A phenylalanine on a target helix, with a valine and an isoleucine nearby, gives this site an oily center amid charged side chains. The target is a polymerase beta nucleotidyltransferase domain-containing protein from Candidatus Atribacteria bacterium RBG_16_35_8, and the binder is a helical minibinder of 68 residues. Every structure and every effect on binding described here is computed rather than measured.

Target sequence, possibly one domain of the protein: MKATAVYKKREEEILDKIVSLLKEDIKPNRILLFGSRAVGKYNPGSDFDIAVDGKKIDVRRMRELKEKLEEVLGLHKVDIIFLESVDKEFENIILRRGKILYERCT

Starting binder: MEEIERAIRKYSGPEAYAAVAAFAKRSGISREELLRLLKELFKKFLKEGDEDNATEAARIFYRVAREQ

A model of the two together, with the target as the first chain:
Amino acid sequence: MKATAVYKKREEEILDKIVSLLKEDIKPNRILLFGSRAVGKYNPGSDFDIAVDGKKIDVRRMRELKEKLEEVLGLHKVDIIFLESVDKEFENIILRRGKILYERCT
Amino acid sequence: MEEIERAIRKYSGPEAYAAVAAFAKRSGISREELLRLLKELFKKFLKEGDEDNATEAARIFYRVAREQ
């Protein structure tokens, strides 16, 4: 297995854990990956930039969620932004260039 | 503004944020002024069609806004 394939598989495992925790705690409509990882600027040390299409949770719940995420992420860092909190121009970039990791079917 | 722009073009992720934060501290610019400059850079990168660096500028903007 080439080194690139190992990093890609590990990235996918980390993303799956992120999605599972966010689905349970936030119950969002969508979860998207954006930033450098979404556009293929691969760097093993890059943050996981996550956008949530869902109801914003309070600061205490967010802190608890990030602690759970840090337990599964090891040294990787996650940055979570709620789409309702960003301006339209940035939201448009995230929706165009991001990867949908989860979308609720209903 | 040129030094913040140069940092964003040169670095990415945590390194870009650290470089921007270090410059702001050295220069004594306020948090409000930094946010204003990052918004200007976001719009500049969009006008240039540089959505990668526009994304970096926006990421840093929202991180600065959130942490204070």

That phenylalanine is the target's F90. The binder covers it and its neighbors V86, E89 and I93 with F42 and L46 from helix 3 and A58 and Y62 from helix 4. Around them, binder K39 pairs with target D87, binder E51 and D52 with the target's R96/R97 patch, binder R59 with target D47 and D49, and binder R66 with target D79. Binder P14 rests against target D47. All mutations are in the binder, and each candidate is built on the current lead, initially this starting design.

## Candidate 1: R59K

Binding to the target under R59K is predicted to improve. On helix 4, the arginine forms salt bridges with target D47 and D49 and packs against D49. Lysine gives up D47, keeps both interactions with D49 and adds packing against target F34. Its slimmer side chain may fit better beside the aromatic ring while still delivering a positive charge to the aspartate. This candidate becomes the current lead.

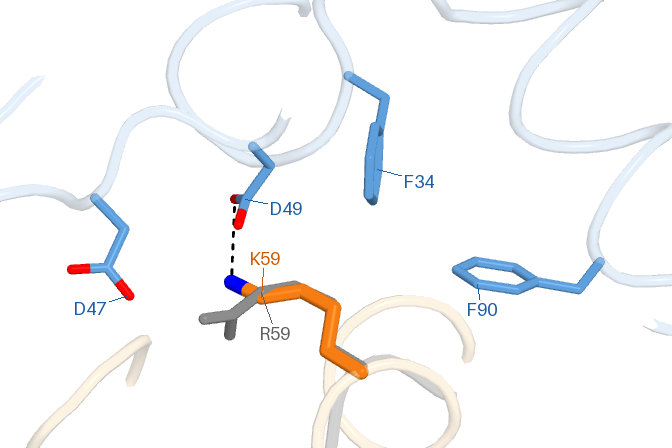
R59K, with the old side chain in gray, the new one in orange, and target F34, D47, D49 and F90 in blue. Dashes in these pictures mark polar contacts in a single prediction; the text goes by what most predictions agree on, which may be fewer bonds.

## Candidate 2: L46Y, K59E and Y62K

Here the mutations are L46Y, K59E and Y62K, and the predicted outcome is a large loss of affinity. No reliable pose emerges, so we can reason only from the lead. There, L46 lies against target E89 and I93, while Y62 covers target V86 and F90 and hydrogen-bonds to the backbone of D87. Tyrosine could crowd the first spot, lysine puts charge on the second, and E59 would face the like-charged target D49. Any of these could be responsible, and none is kept.

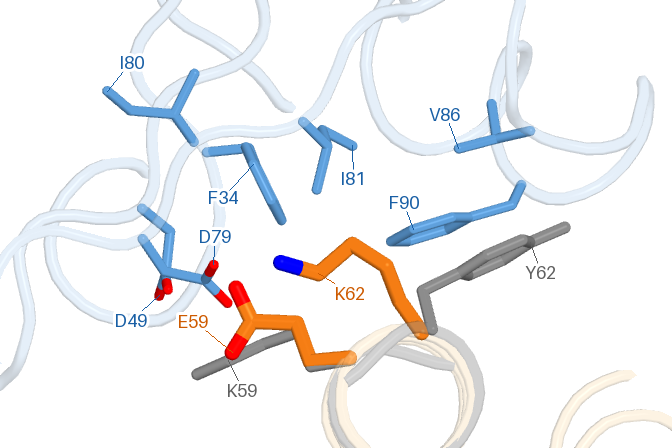
Y62K and K59E laid onto the earlier design's pose, with target residues including F34, D49, V86 and F90.

## Candidate 3: E15Y and K43R

Honestly, the E15Y/K43R mutant looks like a wash in the predictions. Position 15, on helix 2, has no lasting target contact as either residue. On helix 3, K43 only grazes target E89, whereas arginine forms a salt bridge with it. An ion pair exposed to water often earns little, which may be the case here. The lead is unchanged.

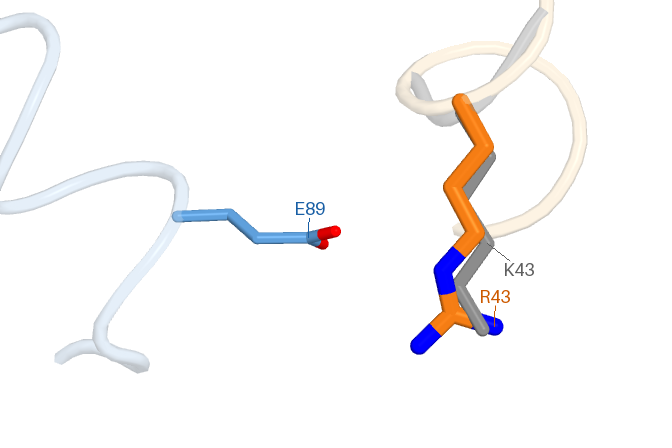
K43R beside target E89.

## Candidate 4: Y11F

The Y11F variant is expected to keep the affinity of the current lead. This loop residue makes no consistent contact with the target, with or without its hydroxyl, so the interface has little to lose or gain. The lead keeps Y11.

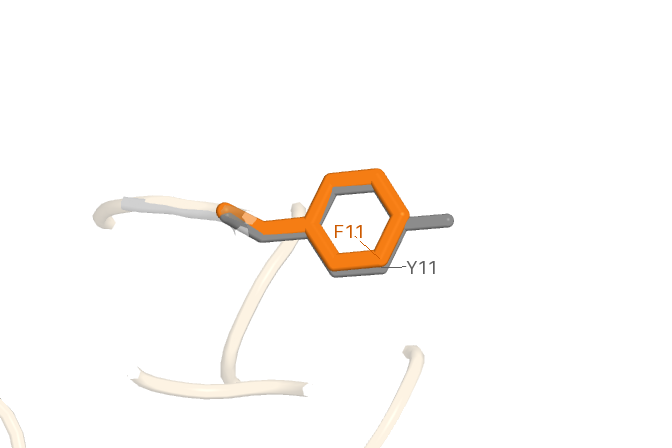
Y11F, with no target residue close enough to draw.

## Candidate 5: P14E, E51I and K59R

My reading of the prediction is that P14E, E51I and K59R together weaken binding greatly. The model cannot place this binder with confidence. P14E brings an acid to a position that touches target D47, and E51I removes the charge that pairs with target R96 and R97. Since the starting design docks with R59, those two are likelier causes than the return to arginine, though they cannot be separated. All three are discarded.

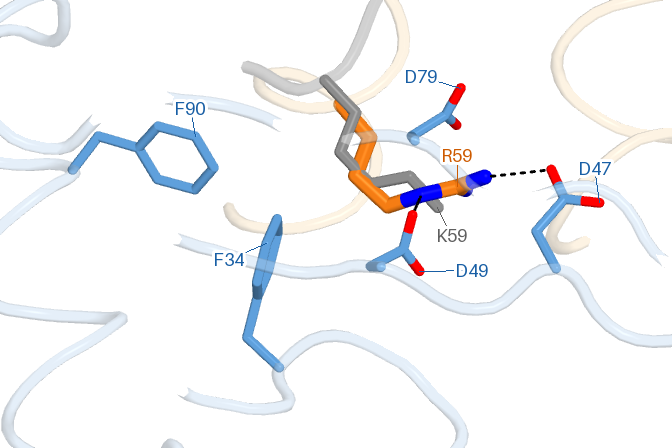
K59R with target F34, D47, D49, D79 and F90.

## Candidate 6: A16G and L35M

With A16G and L35M, binding is predicted to be preserved. Position 16 on helix 2 and position 35 on helix 3 stay clear of the target before and after. Glycine tends to destabilize a helix, but no net cost shows here. Neither mutation is carried forward.

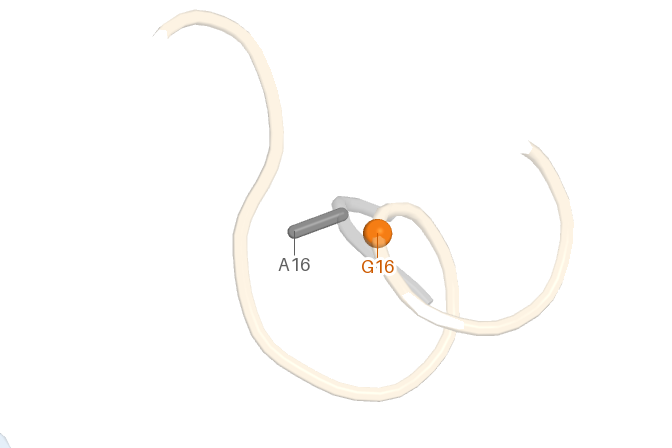
A16G, with no target residue near enough to show.

## Candidate 7: E51F, D52G and K59Q

For E51F, D52G and K59Q, the predicted outcome is a steep loss of affinity, with no trustworthy pose. In the lead, E51 forms salt bridges with target R96 and R97, D52 with target K41 and R97, and K59 with target D49. This candidate neutralizes all three helix 4 positions, so lost charge complementarity is a reasonable explanation, although the glycine might also loosen the helix. The lead stands.

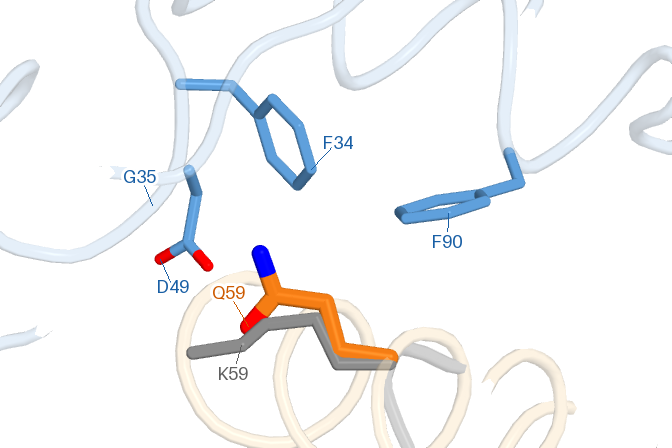
K59Q laid onto the earlier design's pose, with target F34, G35, D49 and F90.

## Candidate 8: L46R, Y62F and R66Y

Frankly, the L46R/Y62F/R66Y mutant looks like a long step backward in the model, which finds no dependable pose. L46R puts a charge where leucine packs on target I93. Y62F keeps the ring but removes the hydroxyl, the likely partner of the target's D87 backbone. R66Y gives up the salt bridge to target D79. We cannot divide the blame among them, and the lead keeps all three original residues.

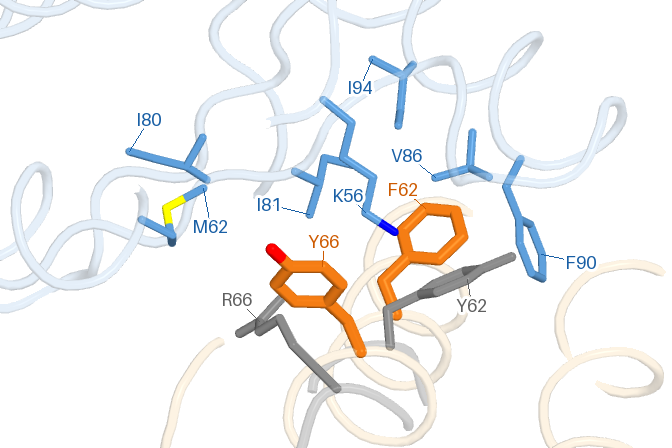
Y62F and R66Y with target residues including I80, I81, V86 and F90.

## Candidate 9: E51Q and D52Q

The E51Q/D52Q variant is expected to lose much of its affinity for the target. It too lacks a convincing pose, but it is more informative because only the acidic pair changes. Glutamine can hydrogen-bond, yet it cannot form salt bridges with target K41, R96 or R97. The inference is that this basic patch needs negative charge opposite it, though we do not learn which acid matters more. Both acids stay.

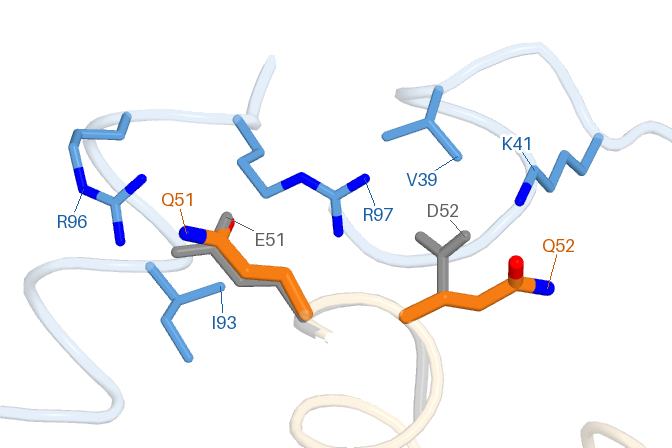
E51Q and D52Q laid onto the earlier design's pose, with target residues including K41, R96 and R97.

## Candidate 10: E51D and K59R

Going by the computation, my guess is that E51D with K59R weakens binding. The shorter D51 still pairs with target R96 and R97 and packs on R97. R59 retains the contacts with target F34 and D49 and regains the bridge to D47, so the contacts do not explain the decline. Candidate 1 already favors lysine at position 59, which means we cannot assume the aspartate is at fault. Neither mutation is adopted.

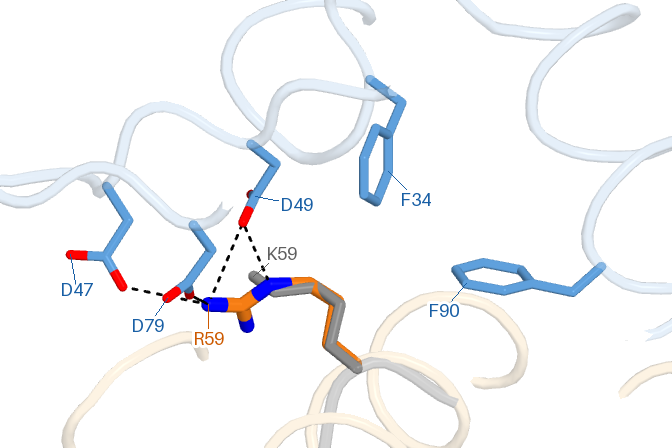
K59R shown against target F34, D47, D49, D79 and F90.

## Candidate 11: E51D and T55L

Binding under E51D and T55L is predicted to be badly impaired. D51 keeps both salt bridges and also touches target I93, while position 55 on helix 4 packs against target F34 as either threonine or leucine. Elsewhere, however, binder P14 loses target D47 and binder L46 loses target I93. The larger leucine may prop the surfaces apart, or the shorter acid may pull them out of register. The lead retains E51 and T55.

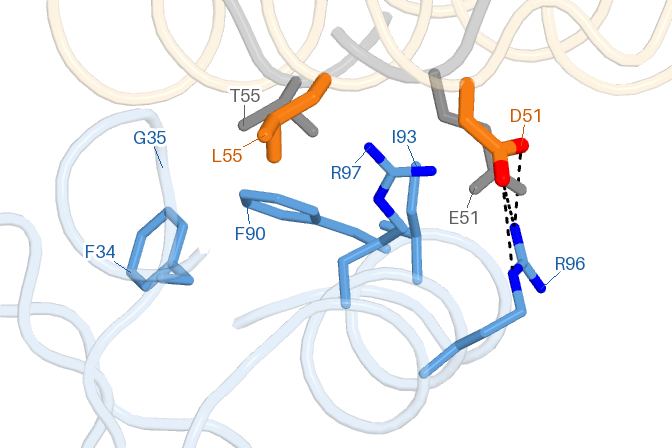
E51D and T55L with target residues including F34, I93, R96 and R97.

## Candidate 12: E2S and I4E

Next come E2S and I4E, for which the predicted outcome is a gain of affinity. Position 2 is in the opening loop and position 4 in helix 1, and neither holds a contact with the target in either version. The contacts therefore offer no explanation. Serine and glutamate both suit the start of a helix, so an effect on the binder's own fold is conceivable. The pair enters the current lead.

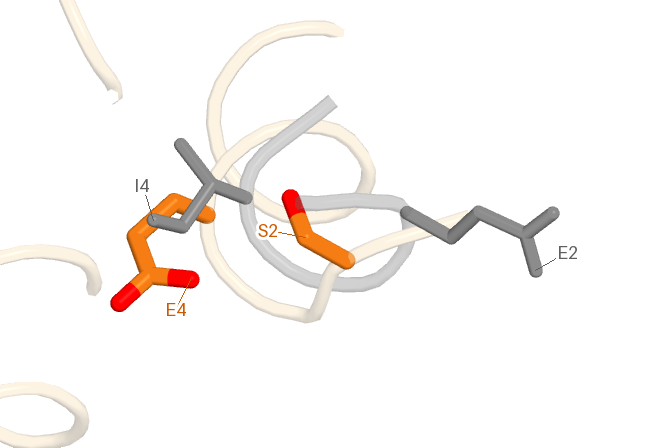
E2S and I4E, with no target residue within drawing distance.

## Candidate 13: L41I

In truth, the L41I mutant looks much like the lead in predicted affinity. Although it adjoins binder F42 on helix 3, position 41 does not engage the target as either leucine or isoleucine. This conservative exchange seems tolerated, but it is not kept.

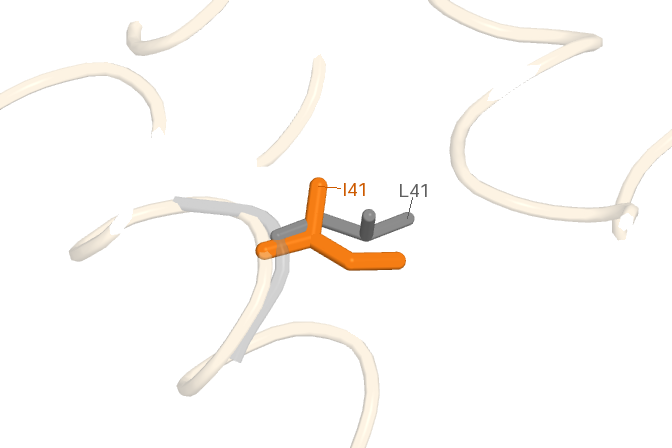
L41I, with no target residue close enough to appear.

## Candidate 14: K39Y, A58M and F61Y

The K39Y/A58M/F61Y variant is expected to gain affinity for the target. On helix 3, Y39 trades lysine's salt bridge with target D87 for a hydrogen bond and packing against the same residue. On helix 4, M58 touches target F90 as alanine does, but its long, flexible side chain may cover the ring more fully. Position 61 remains out of contact, and the unchanged binder K43 now bridges to target E89. Closer packing is a plausible cause, though no single mutation can take the credit. All three join the current lead.

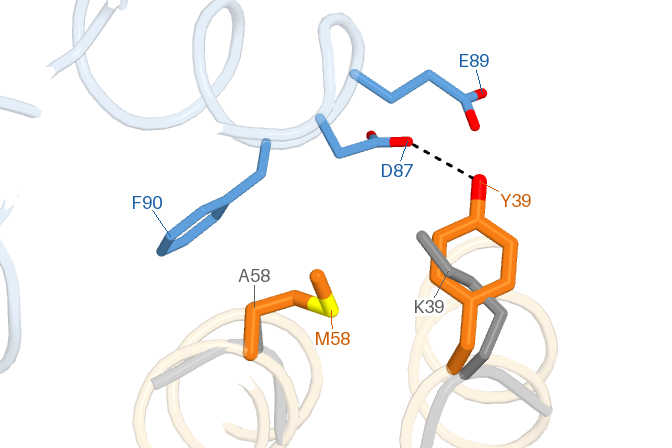
K39Y and A58M with target D87, E89 and F90.

## Candidate 15: F23E, K43R and R66A

I take the prediction to mean that F23E, K43R and R66A leave binding about unchanged. Position 23 on helix 2 has no stable target contact, and R43 keeps the bridge to target E89. A66 loses the bridge to target D79, but also removes a positive charge from beside the target's K66, so the two effects may cancel. Meanwhile, target I93 gains contact with binder E51 and loses it with binder F42. The lead stays as it is.

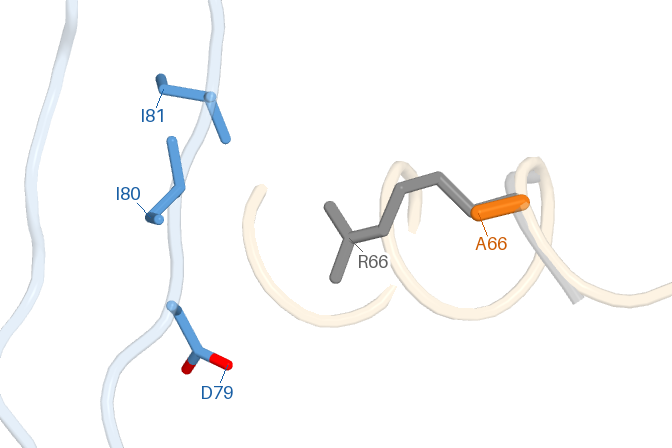
R66A with target D79, I80 and I81.

## Candidate 16: S12V and K43R

Under S12V and K43R, binding is predicted to hold steady. Loop position 12 stays off the target, and this time R43 only brushes target E89, where K43 forms a salt bridge. Binder E15 comes near the like-charged target D47, and binder F42 slips off target I93. Across candidates, the bridge to E89 comes and goes with little apparent consequence, suggesting a minor role. These mutations are not retained.

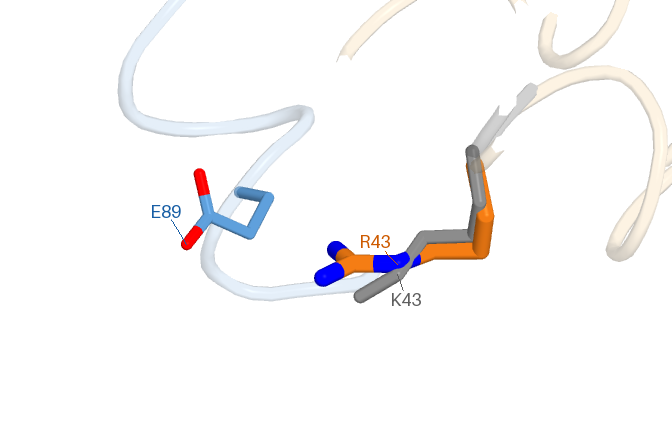
K43R and its target neighbor E89.

## Candidate 17: F42H, M58F and Y62L

With F42H, M58F and Y62L, the predicted outcome is a large loss of affinity, and the binder shifts on the target. H42 still touches target F90 and hydrogen-bonds to D87, but lets go of E89 and I93. F58 reaches target V86 as well as F90. L62 moves to target I81, abandoning V86, F90 and the backbone bond to D87.

The shift reaches other binder residues too. Y39 stops packing on target D87, K59 leaves target F34, and R66 exchanges target D79 for the backbone of I80, while E51 picks up target I93. Reshaping three neighbors of F90 at once probably spoils the fit around it. None of the mutations is kept.

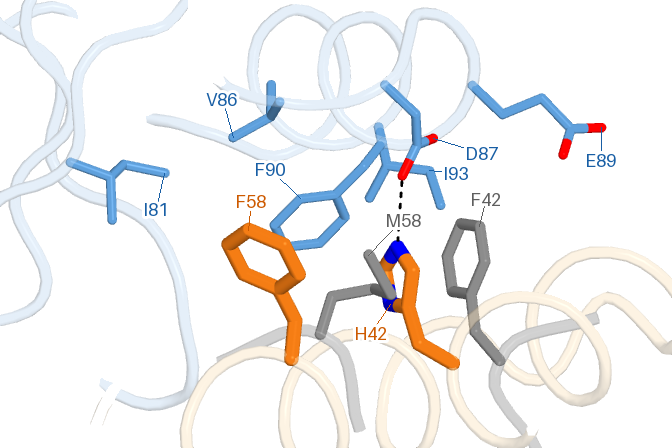
F42H and M58F with target residues including V86, D87, F90 and I93.

## What the target wants

The best design overall is candidate 14, which carries E2S, I4E, K39Y, A58M, R59K and F61Y. It is predicted to bind far better than the starting design, with a confidently modelled interface.

Final binder: MSEEERAIRKYSGPEAYAAVAAFAKRSGISREELLRLLYELFKKFLKEGDEDNATEAMKIYYRVAREQ

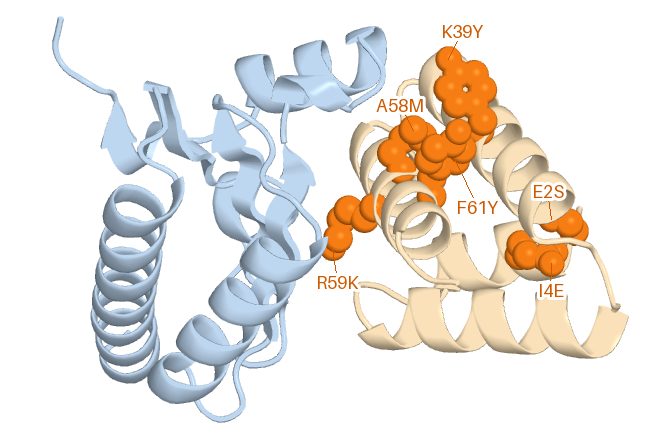
The final complex, with the target in pale blue, the binder in pale orange, and side chains that differ from the start as orange spheres.

The predictions favor a close hydrophobic cover over target V86, F90 and I93, supplied by binder F42, L46, M58 and Y62. The tyrosines at binder positions 39 and 62 combine packing with hydrogen bonds to target D87, the latter through its backbone. Most of these preferences rest on grouped mutations, so they support the arrangement more firmly than any one residue.

Around that center, the predictions favor acids at binder positions 51 and 52, facing target K41, R96 and R97, and lysine over arginine at position 59, against target F34 and D49. Small T55 and uncharged P14 are the safer choices beside target F34 and D47, respectively. The salt bridges from binder positions 43 and 66 appear more negotiable.

The changes to avoid, on the computed evidence, are neutralizing the acidic pair and, more tentatively, putting charge into the hydrophobic cover, enlarging position 55, placing acids opposite target D47 or D49, or reshaping several residues around target F90 together.